Interviewer: This site mixes exposed charges with patches of hydrocarbon, so a binder has to replace the water around polar groups while also covering greasy ones. The target is a tellurite methyltransferase from Planctomycetia, and the binder is a nanobody, numbered sequentially rather than by an antibody scheme.

Target: MSDVLGRETFESIYAGTPAWDIGRPQRALVEVADRVTGTVLDAGCGTGENALFFAGRGHPVLGIDFLEGPIMESRRKAEERGLDAEFARMDALTLLGLDRHFDTVIDSGLFHVFSDEDRARYVAGLAHVTSPGGRLFLL

Starting nanobody: QVQLVESGGGLVQAGGSLRLSCAASGSLSSVDQMGWYRQAPGKQRELVAAILSRGWTLYADSVKGRFTLSRDNAKNTVYLQMNSLKPEDTAVYYCNVLIGDNYWGQGTQVTVSS

Predicted complex (target, then binder):
Amino acid sequence: MSDVLGRETFESIYAGTPAWDIGRPQRALVEVADRVTGTVLDAGCGTGENALFFAGRGHPVLGIDFLEGPIMESRRKAEERGLDAEFARMDALTLLGLDRHFDTVIDSGLFHVFSDEDRARYVAGLAHVTSPGGRLFLL
Amino acid sequence: QVQLVESGGGLVQAGGSLRLSCAASGSLSSVDQMGWYRQAPGKQRELVAAILSRGWTLYADSVKGRFTLSRDNAKNTVYLQMNSLKPEDTAVYYCNVLIGDNYWGQGTQVTVSS
Repeated sequence: MSDVLGRETFESIYAGTPAWDIGRPQRALVEVADRVTGTVLDAGCGTGENALFFAGRGHPVLGIDFLEGPIMESRRKAEERGLDAEFARMDALTLLGLDRHFDTVIDSGLFHVFSDEDRARYVAGLAHVTSPGGRLFLL
Repeated sequence: QVQLVESGGGLVQAGGSLRLSCAASGSLSSVDQMGWYRQAPGKQRELVAAILSRGWTLYADSVKGRFTLSRDNAKNTVYLQMNSLKPEDTAVYYCNVLIGDNYWGQGTQVTVSS
């Protein structure tokens, strides 16, 4: 079930998100910014620059990263800059267990680091947290 | 500077219940996340349940509906109510607190016998 659903979701997203194919994150960020609506999940947020960018544009944002160091730095930046962004240390493979939904979901470099097994689980998690009619962007 | 006091582990028969608690004390400027992880023999440490700083909860699929996480913010304490326990819930359970840094408890054994 999840592997088939994950593959179909992946192929749909992949066809509509050429930015990760071309490796130009600055242009992809600008294009994604114009199409981002509502609440935002930044999966693999690192030290938070993308999440904070969207928070500065007025989006409710959750940034997640598996490492606590980047999360604590992201929170420090948010406080220093006066931005209302939420950050959580979270394994993206556990997204299926999060009882929350987002209008826009951004993959910040995680998709390609997973094994085929983990990638299917990750995509199922992304589908779960994406609101009906929501969008997924791969950066 | 941060101390974690875990309690509530032990031996229980399948179908039974246990309640774990973890109290954080010391230099607590802000507690961002509190929760529980577990590690069974031969397996990697895995999330059981966590409460994020804004109150959202996260549960592993294997425990959803059986385990309930709650938090007493005044005491900086998180509780894990574990109902309908199964032998596969046998593991060492670790409290985890993220507060400026990452803190782990020493772990408490939960053993569920058939």

Designer: All the structures and binding effects here are computed, not measured. Each candidate is compared with the template, the best design so far.

Interviewer: Take Trp56Gln, Tyr59Phe and Gly100Lys together. In CDR2, Trp56 rests on target Arg100 and Tyr59 makes a backbone hydrogen bond with target Gly97. Gly100, in CDR3, grazes target Met72. Does this candidate bind better?

Designer: No, it is predicted to bind far worse, with no reliable pose. Losing the broad tryptophan ring may remove useful packing, but the three effects can't be separated. The starting design remains the template.

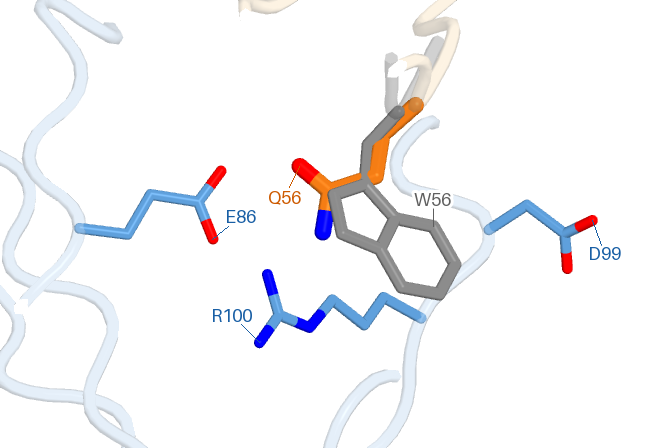
Trp56Gln on the template's pose near target Glu86, Asp99 and Arg100, with the old side chain gray, the new one orange and target residues blue. Throughout, dashed lines are the polar contacts of just the one model drawn; a bond that most other predictions lack is treated as absent in the text.

Interviewer: Asp32, in CDR1, forms a salt bridge with target Arg75, and Leu52, in CDR2, lies against target Ala88 and Met90. What happens with Asp32His and Leu52Phe?

Designer: Predicted binding improves, and this becomes the template. His32 touches Arg75 without the salt bridge, and Phe52 sits on Ala88. Binder Trp56 gains packing on target Leu62 and Glu86, plus a hydrogen bond to Glu86. The phenyl ring may help seat the tryptophan, though neither replacement is tested alone.

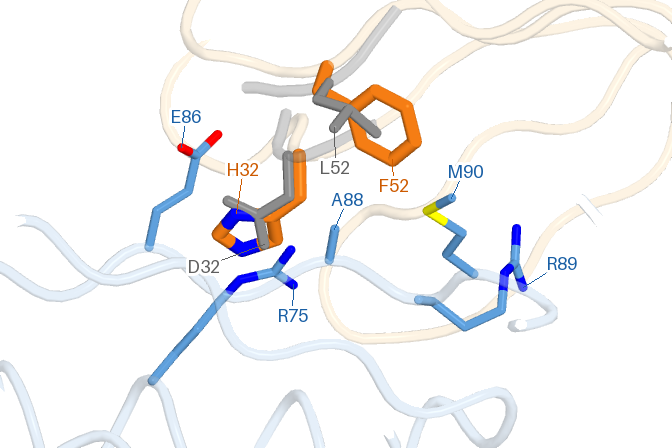
Leu52Phe and Asp32His with target Arg75, Glu86, Ala88 and Met90.

Interviewer: Ile99, in CDR3, has no lasting contact with the target. Does Ile99Asp sacrifice binding strength?

Designer: No, computed strength improves, so it carries forward. Asp99 makes no lasting contact either, leaving the gain unexplained by contacts. Aspartate might suit an exposed loop position better.

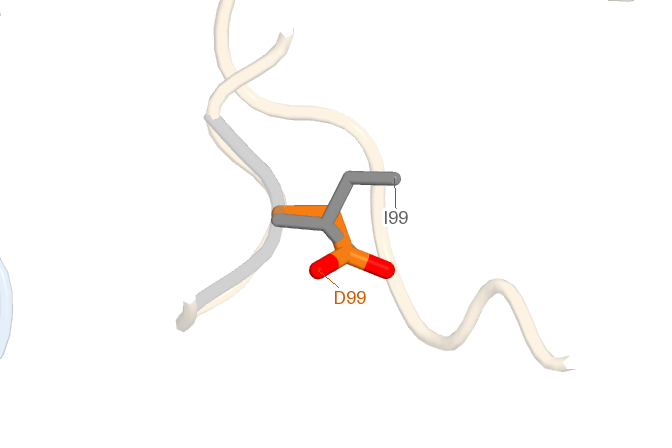
Ile99Asp, with no target residue near enough to draw.

Interviewer: CDR1 residues Val31 and Met34 have no stable target contact, and Gly100 only brushes target Met72. Would Val31Asp, Met34Arg and Gly100Lys help or hurt?

Designer: They are predicted to help, and all three enter the template. Asp31 forms a salt bridge with target Arg75 and a hydrogen bond to the target's Phe87 backbone, despite the like charge of nearby Glu86. Arg34 has no stable contact, and Lys100 skims target Met72 and Glu79.

Elsewhere, binder Gln33 gains a hydrogen bond to Arg75, Asp61 pairs with target Arg121, and Leu98 reaches target Ile71. Binder His32 and Leu47 lose their packing on Arg75 and Thr94. Restoring an acidic partner for Arg75 is a plausible reason, but the credit belongs to the group.

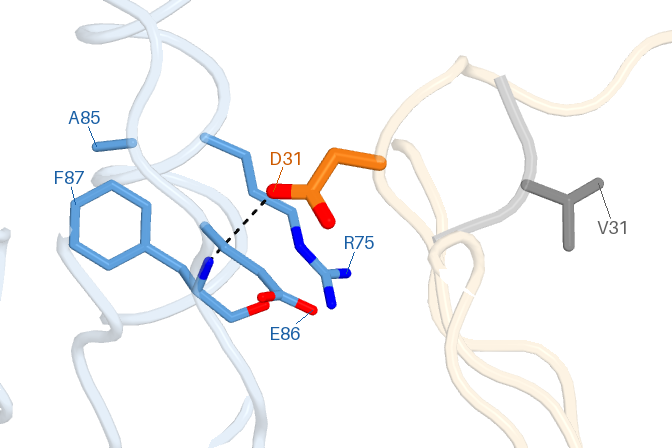
Val31Asp on the new pose, with target Arg75, Glu86 and Phe87.

Interviewer: Gln33, in CDR1, hydrogen-bonds to target Arg75 and the backbone of target Arg89, and also packs against Arg89. Does Gln33Tyr improve binding?

Designer: No, modelled binding is far worse. The nanobody adopts a different pose, with Tyr33 against target Ala120. The rigid ring probably cannot reproduce glutamine's hydrogen bonds between the arginines. The template stays.

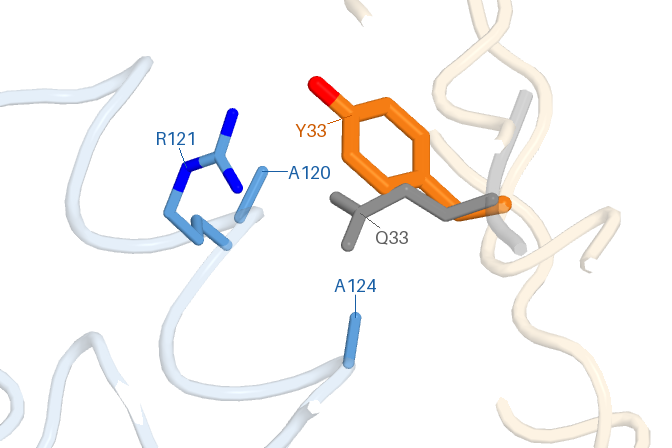
Gln33Tyr on the new pose, with target Ala120, Arg121 and Ala124.

Interviewer: What happens when that same glutamine, between Arg75 and Arg89, undergoes Gln33Glu?

Designer: Predicted binding stays about level, so the template keeps glutamine. Glu33 retains the backbone hydrogen bond and forms salt bridges with both arginines, while binder Lys100 settles against target Arg75, Arg76 and Glu79. However, binder Asp61 loses its salt bridge to Arg121, and Asn102 its hydrogen bond to Arg89. Those losses, and the cost of stripping water from a charge, may cancel the gains.

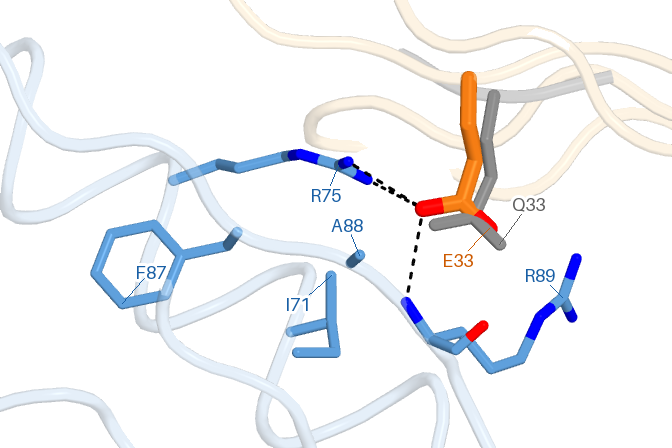
Gln33Glu with target Arg75, Phe87, Ala88 and Arg89.

Interviewer: Phe52 covers target Ala88. Arg54, in CDR2, pairs with target Asp84 and leans on Glu86. Asp99 now grazes target Met72 and Arg75. Do Phe52Asn, Arg54Asn and Asp99Trp sacrifice strength?

Designer: Yes, predicted strength falls steeply, and no dependable pose emerges. The candidate gives up a ring and a salt bridge while adding bulk beside the target's helix, and any of these could matter. None is kept.

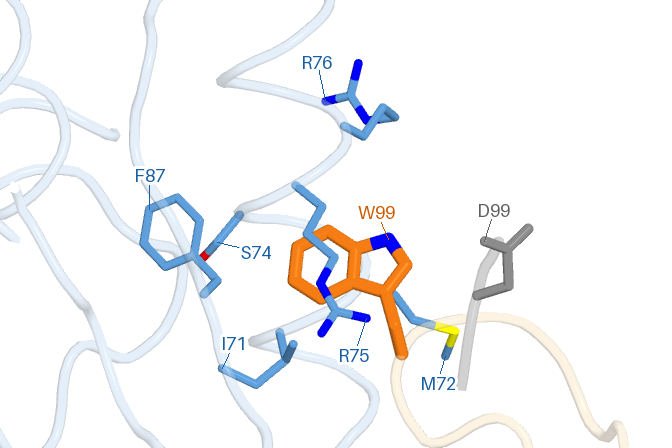
Asp99Trp on the template's pose, near target Met72, Arg75 and Arg76.

Interviewer: Arg54 has that salt bridge to Asp84, and Asn96, in CDR3, hydrogen-bonds to target Arg89. Would Arg54Leu with Asn96Gly help or hurt?

Designer: Hurt badly, by the predictions, so the template stands. Leu54 still touches Glu86 but cannot pair with Asp84, and Gly96 loses contact. Binder Asp31 also lets go of Arg75, and Tyr37 loses its hydrogen bond to Arg89. New salt bridges from binder Asp99 to Arg75 and Lys100 to target Glu68 apparently cannot compensate.

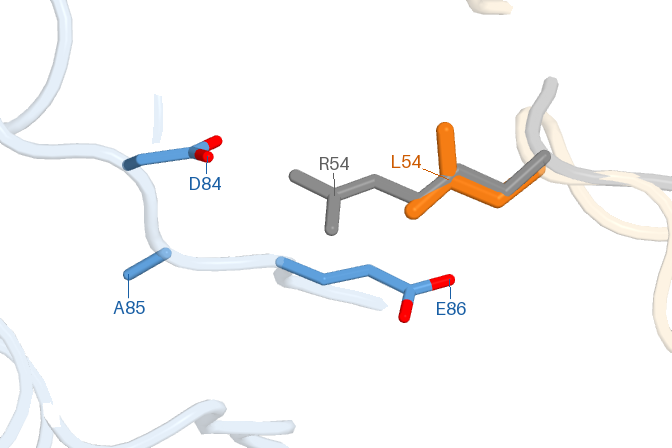
Arg54Leu with target Asp84, Ala85 and Glu86.

Interviewer: Phe52 rests on target Ala88. Does Phe52Val alone make binding better?

Designer: No, it is expected to bind worse, and phenylalanine stays. Val52 hardly reaches target Glu86 and Ala88, and binder Asn102 loses its hydrogen bond to Arg89. Valine is hydrophobic too, but seems too short to fill the space over alanine.

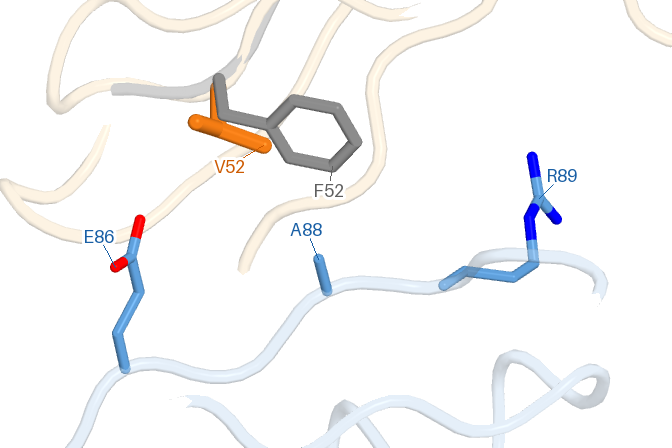
Phe52Val with target Glu86, Ala88 and Arg89.

Interviewer: Asn102, in CDR3, hydrogen-bonds to target Glu68 and Arg89, while Arg54 pairs with Asp84. What happens with Arg54Val and Asn102Arg?

Designer: Computed binding deteriorates sharply, with no trustworthy pose. Valine can't form the salt bridge, and a new arginine, though it could pair with Glu68, might repel Arg89. Both are dropped.

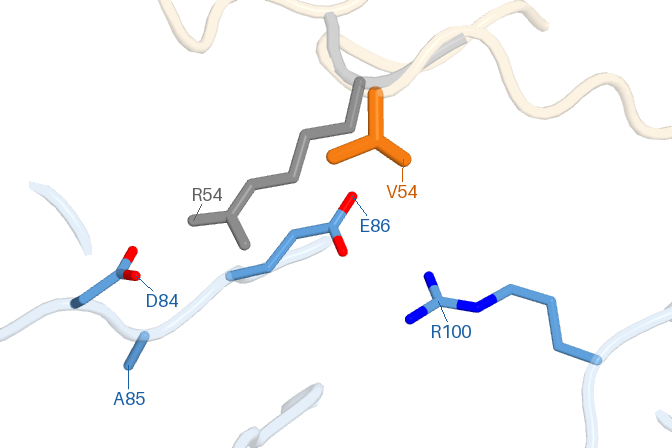
Arg54Val on the template's pose, near target Asp84, Glu86 and Arg100.

Interviewer: Gln33 links target Arg75 and Arg89, whereas Lys100 just skims Met72 and Glu79. Do Gln33Leu and Lys100Gly sacrifice strength?

Designer: Yes, a great deal in the prediction, and the pose is uncertain. Leucine's side chain cannot hydrogen-bond, which would fit a need for polar groups at position 33, although removing the lysine may contribute. The template is unchanged.

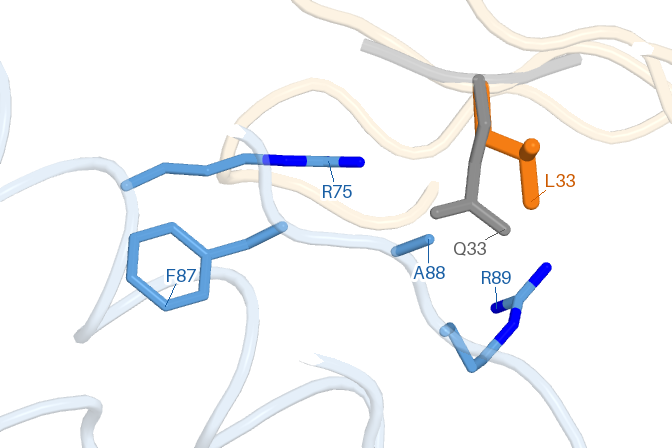
Gln33Leu on the template's pose, near target Arg75, Ala88 and Arg89.

Interviewer: Binder Leu98, in CDR3, packs against target Glu68, Ile71, Met72 and Arg89, and its backbone hydrogen-bonds to Arg75. Arg54 holds Asp84. Would Leu98Pro with Arg54Gly help or hurt?

Designer: The predicted harm is large, so neither is retained. Pro98 keeps only Arg89, and Gly54 scarcely meets Glu86. Binder Asp31 releases Arg75, and Tyr37 loses its bond to Arg89. CDR2 gains contacts with target Met90, Thr94 and Gly97, but these seem a poor exchange for the helix packing and salt bridges.

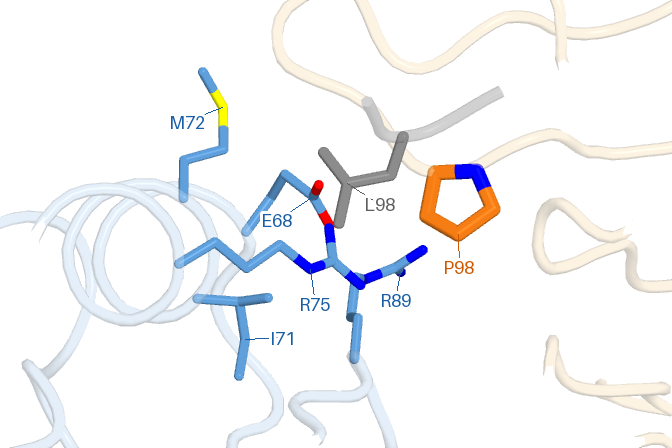
Leu98Pro with target Glu68, Ile71, Met72, Arg75 and Arg89.

Interviewer: Binder Asn96 and Asn102 both hydrogen-bond to target Arg89, and Leu98 lies against the helix carrying Ile71 and Met72. Do Asn96Tyr, Leu98Ile and Asn102Met improve binding?

Designer: No, predicted binding is much worse, and the template holds. Tyr96 and Met102 make no lasting contact, and Ile98 touches only Arg89. Binder Asp31 and Gln33 lose their polar links to Arg75, although CDR2 picks up target Met90 and Gly97. The network around both arginines appears to loosen, with no single replacement identifiable as the cause.

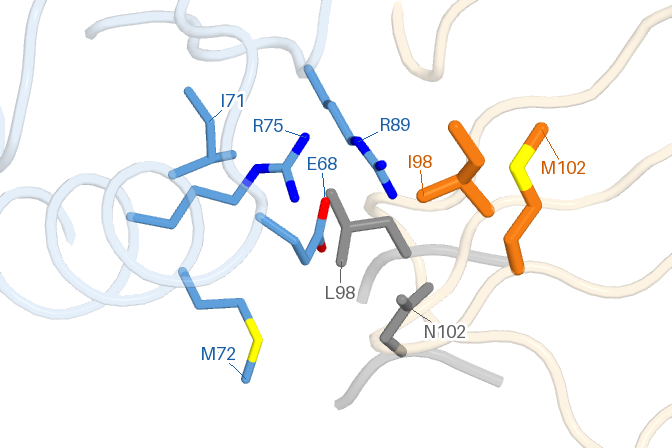
Leu98Ile and Asn102Met with target Glu68, Ile71, Met72 and Arg89.

Interviewer: His32 now only brushes target Arg75, Gln33 bonds to both arginines, and Phe52 covers Ala88. What happens with His32Asp, Gln33Leu and Phe52Leu?

Designer: Modelled binding drops a long way, without a convincing pose, so none carries forward. Two replacements restore starting residues that supported an interface before. That casts suspicion on Leu33, though it still isn't tested alone.

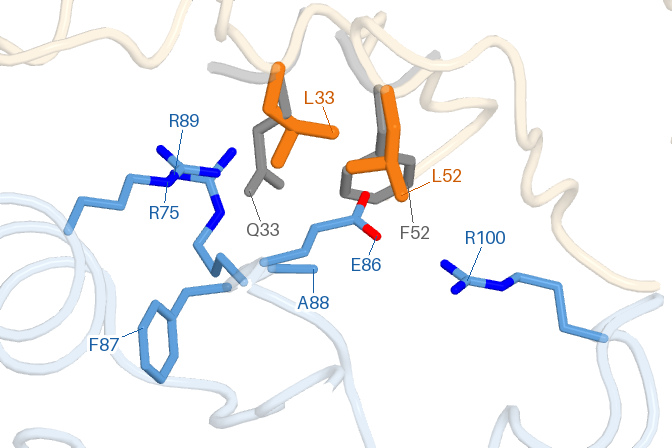
Gln33Leu and Phe52Leu on the template's pose, near target Arg75, Ala88 and Arg89.

Interviewer: Trp56 spans the target's Leu62, Glu86, Ala88, Met90, Leu98 and Arg100, and hydrogen-bonds to Glu86. Binder Asp99 grazes Met72 and Arg75. Do Trp56Arg and Asp99Phe sacrifice strength?

Designer: Yes, the expected loss is large, and no pose is reliable. Arginine would bring charge onto a partly hydrophobic patch beside Arg100, while phenylalanine undoes a favorable aspartate. Either could be responsible, and the template keeps both residues.

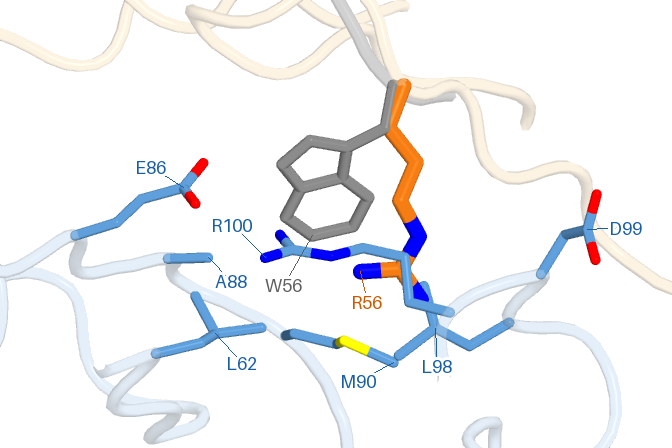
Trp56Arg on the template's pose, near target Leu62, Glu86, Met90, Leu98 and Arg100.

Interviewer: Gln33 sits between the arginines, Phe52 on Ala88 and Trp56 across that broad patch. Would Gln33Glu, Phe52Arg and Trp56Asp help or hurt?

Designer: They are predicted to hurt severely, leaving no credible pose, and are set aside. Glu33 was tolerated alone, so the likelier trouble is exchanging both rings for charges over nonpolar surface.

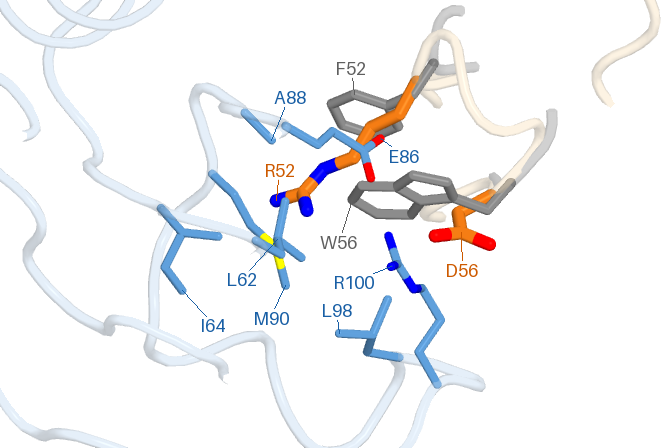
Trp56Asp and Phe52Arg on the template's pose, near target Leu62, Glu86, Ala88 and Met90.

Interviewer: Leu58, in CDR2, touches target Met90. Binder Leu98 packs on Ile71 and Met72, and Asn102 links Glu68 with Arg89. Do Leu58Phe, Leu98Phe and Asn102Arg make binding better?

Designer: No, computed binding is far worse, and the pose is unresolved. Larger rings may crowd the leucines' sites, or arginine may disrupt the polar link. The template stays.

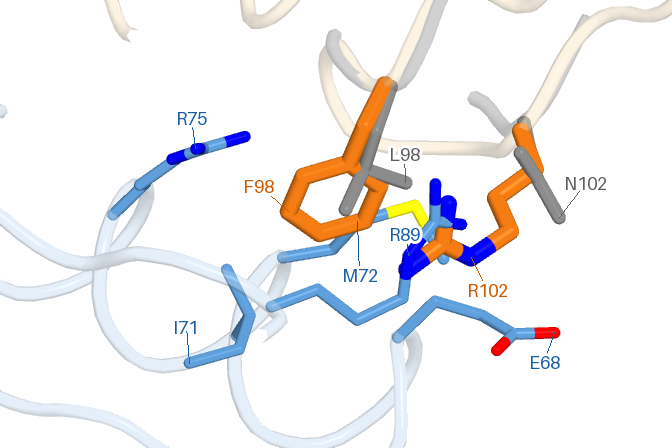
Leu98Phe and Asn102Arg on the template's pose, near target Glu68, Ile71, Met72 and Arg89.

Interviewer: Which design is best overall?

Designer: The template carrying Val31Asp, Asp32His, Met34Arg, Leu52Phe, Ile99Asp and Gly100Lys. It is predicted to bind far better than the start, with a confidently modelled interface.

Final nanobody: QVQLVESGGGLVQAGGSLRLSCAASGSLSSDHQRGWYRQAPGKQRELVAAIFSRGWTLYADSVKGRFTLSRDNAKNTVYLQMNSLKPEDTAVYYCNVLDKDNYWGQGTQVTVSS

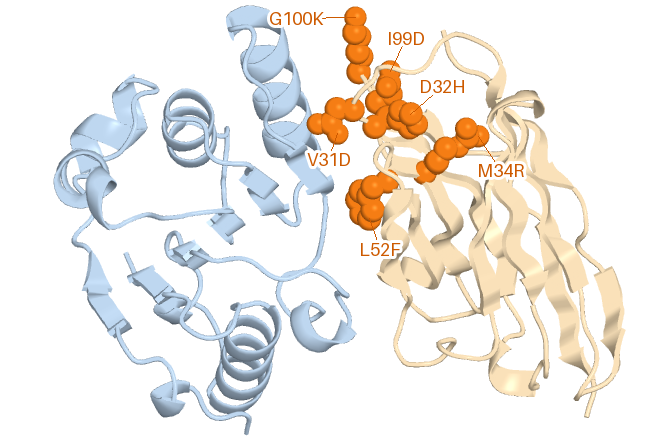
The final complex, with the target pale blue, the binder pale orange and side chains that differ from the start as orange spheres.

Interviewer: What does this target want from a binder?

Designer: The predictions favor polar partners for target Arg75 and Arg89: an acid at binder position 31, glutamine or glutamate at 33, and hydrogen bonds from Tyr37, Asn96 and Asn102. They favor binder Phe52, Trp56 and Leu58 over the patch around target Ala88 and Met90, and binder Leu98 against target Ile71 and Met72. Binder Arg54 and Asp61 add salt bridges to target Asp84 and Arg121. Aspartate is preferred over isoleucine at 99, for reasons the contacts leave open.

The predictions disfavor tyrosine at 33 and valine at 52. Less certainly, because the replacements came in groups, they argue against leucine at 33, charges in place of the CDR2 rings, removing Arg54, and reshaping binder positions 96, 98 and 102.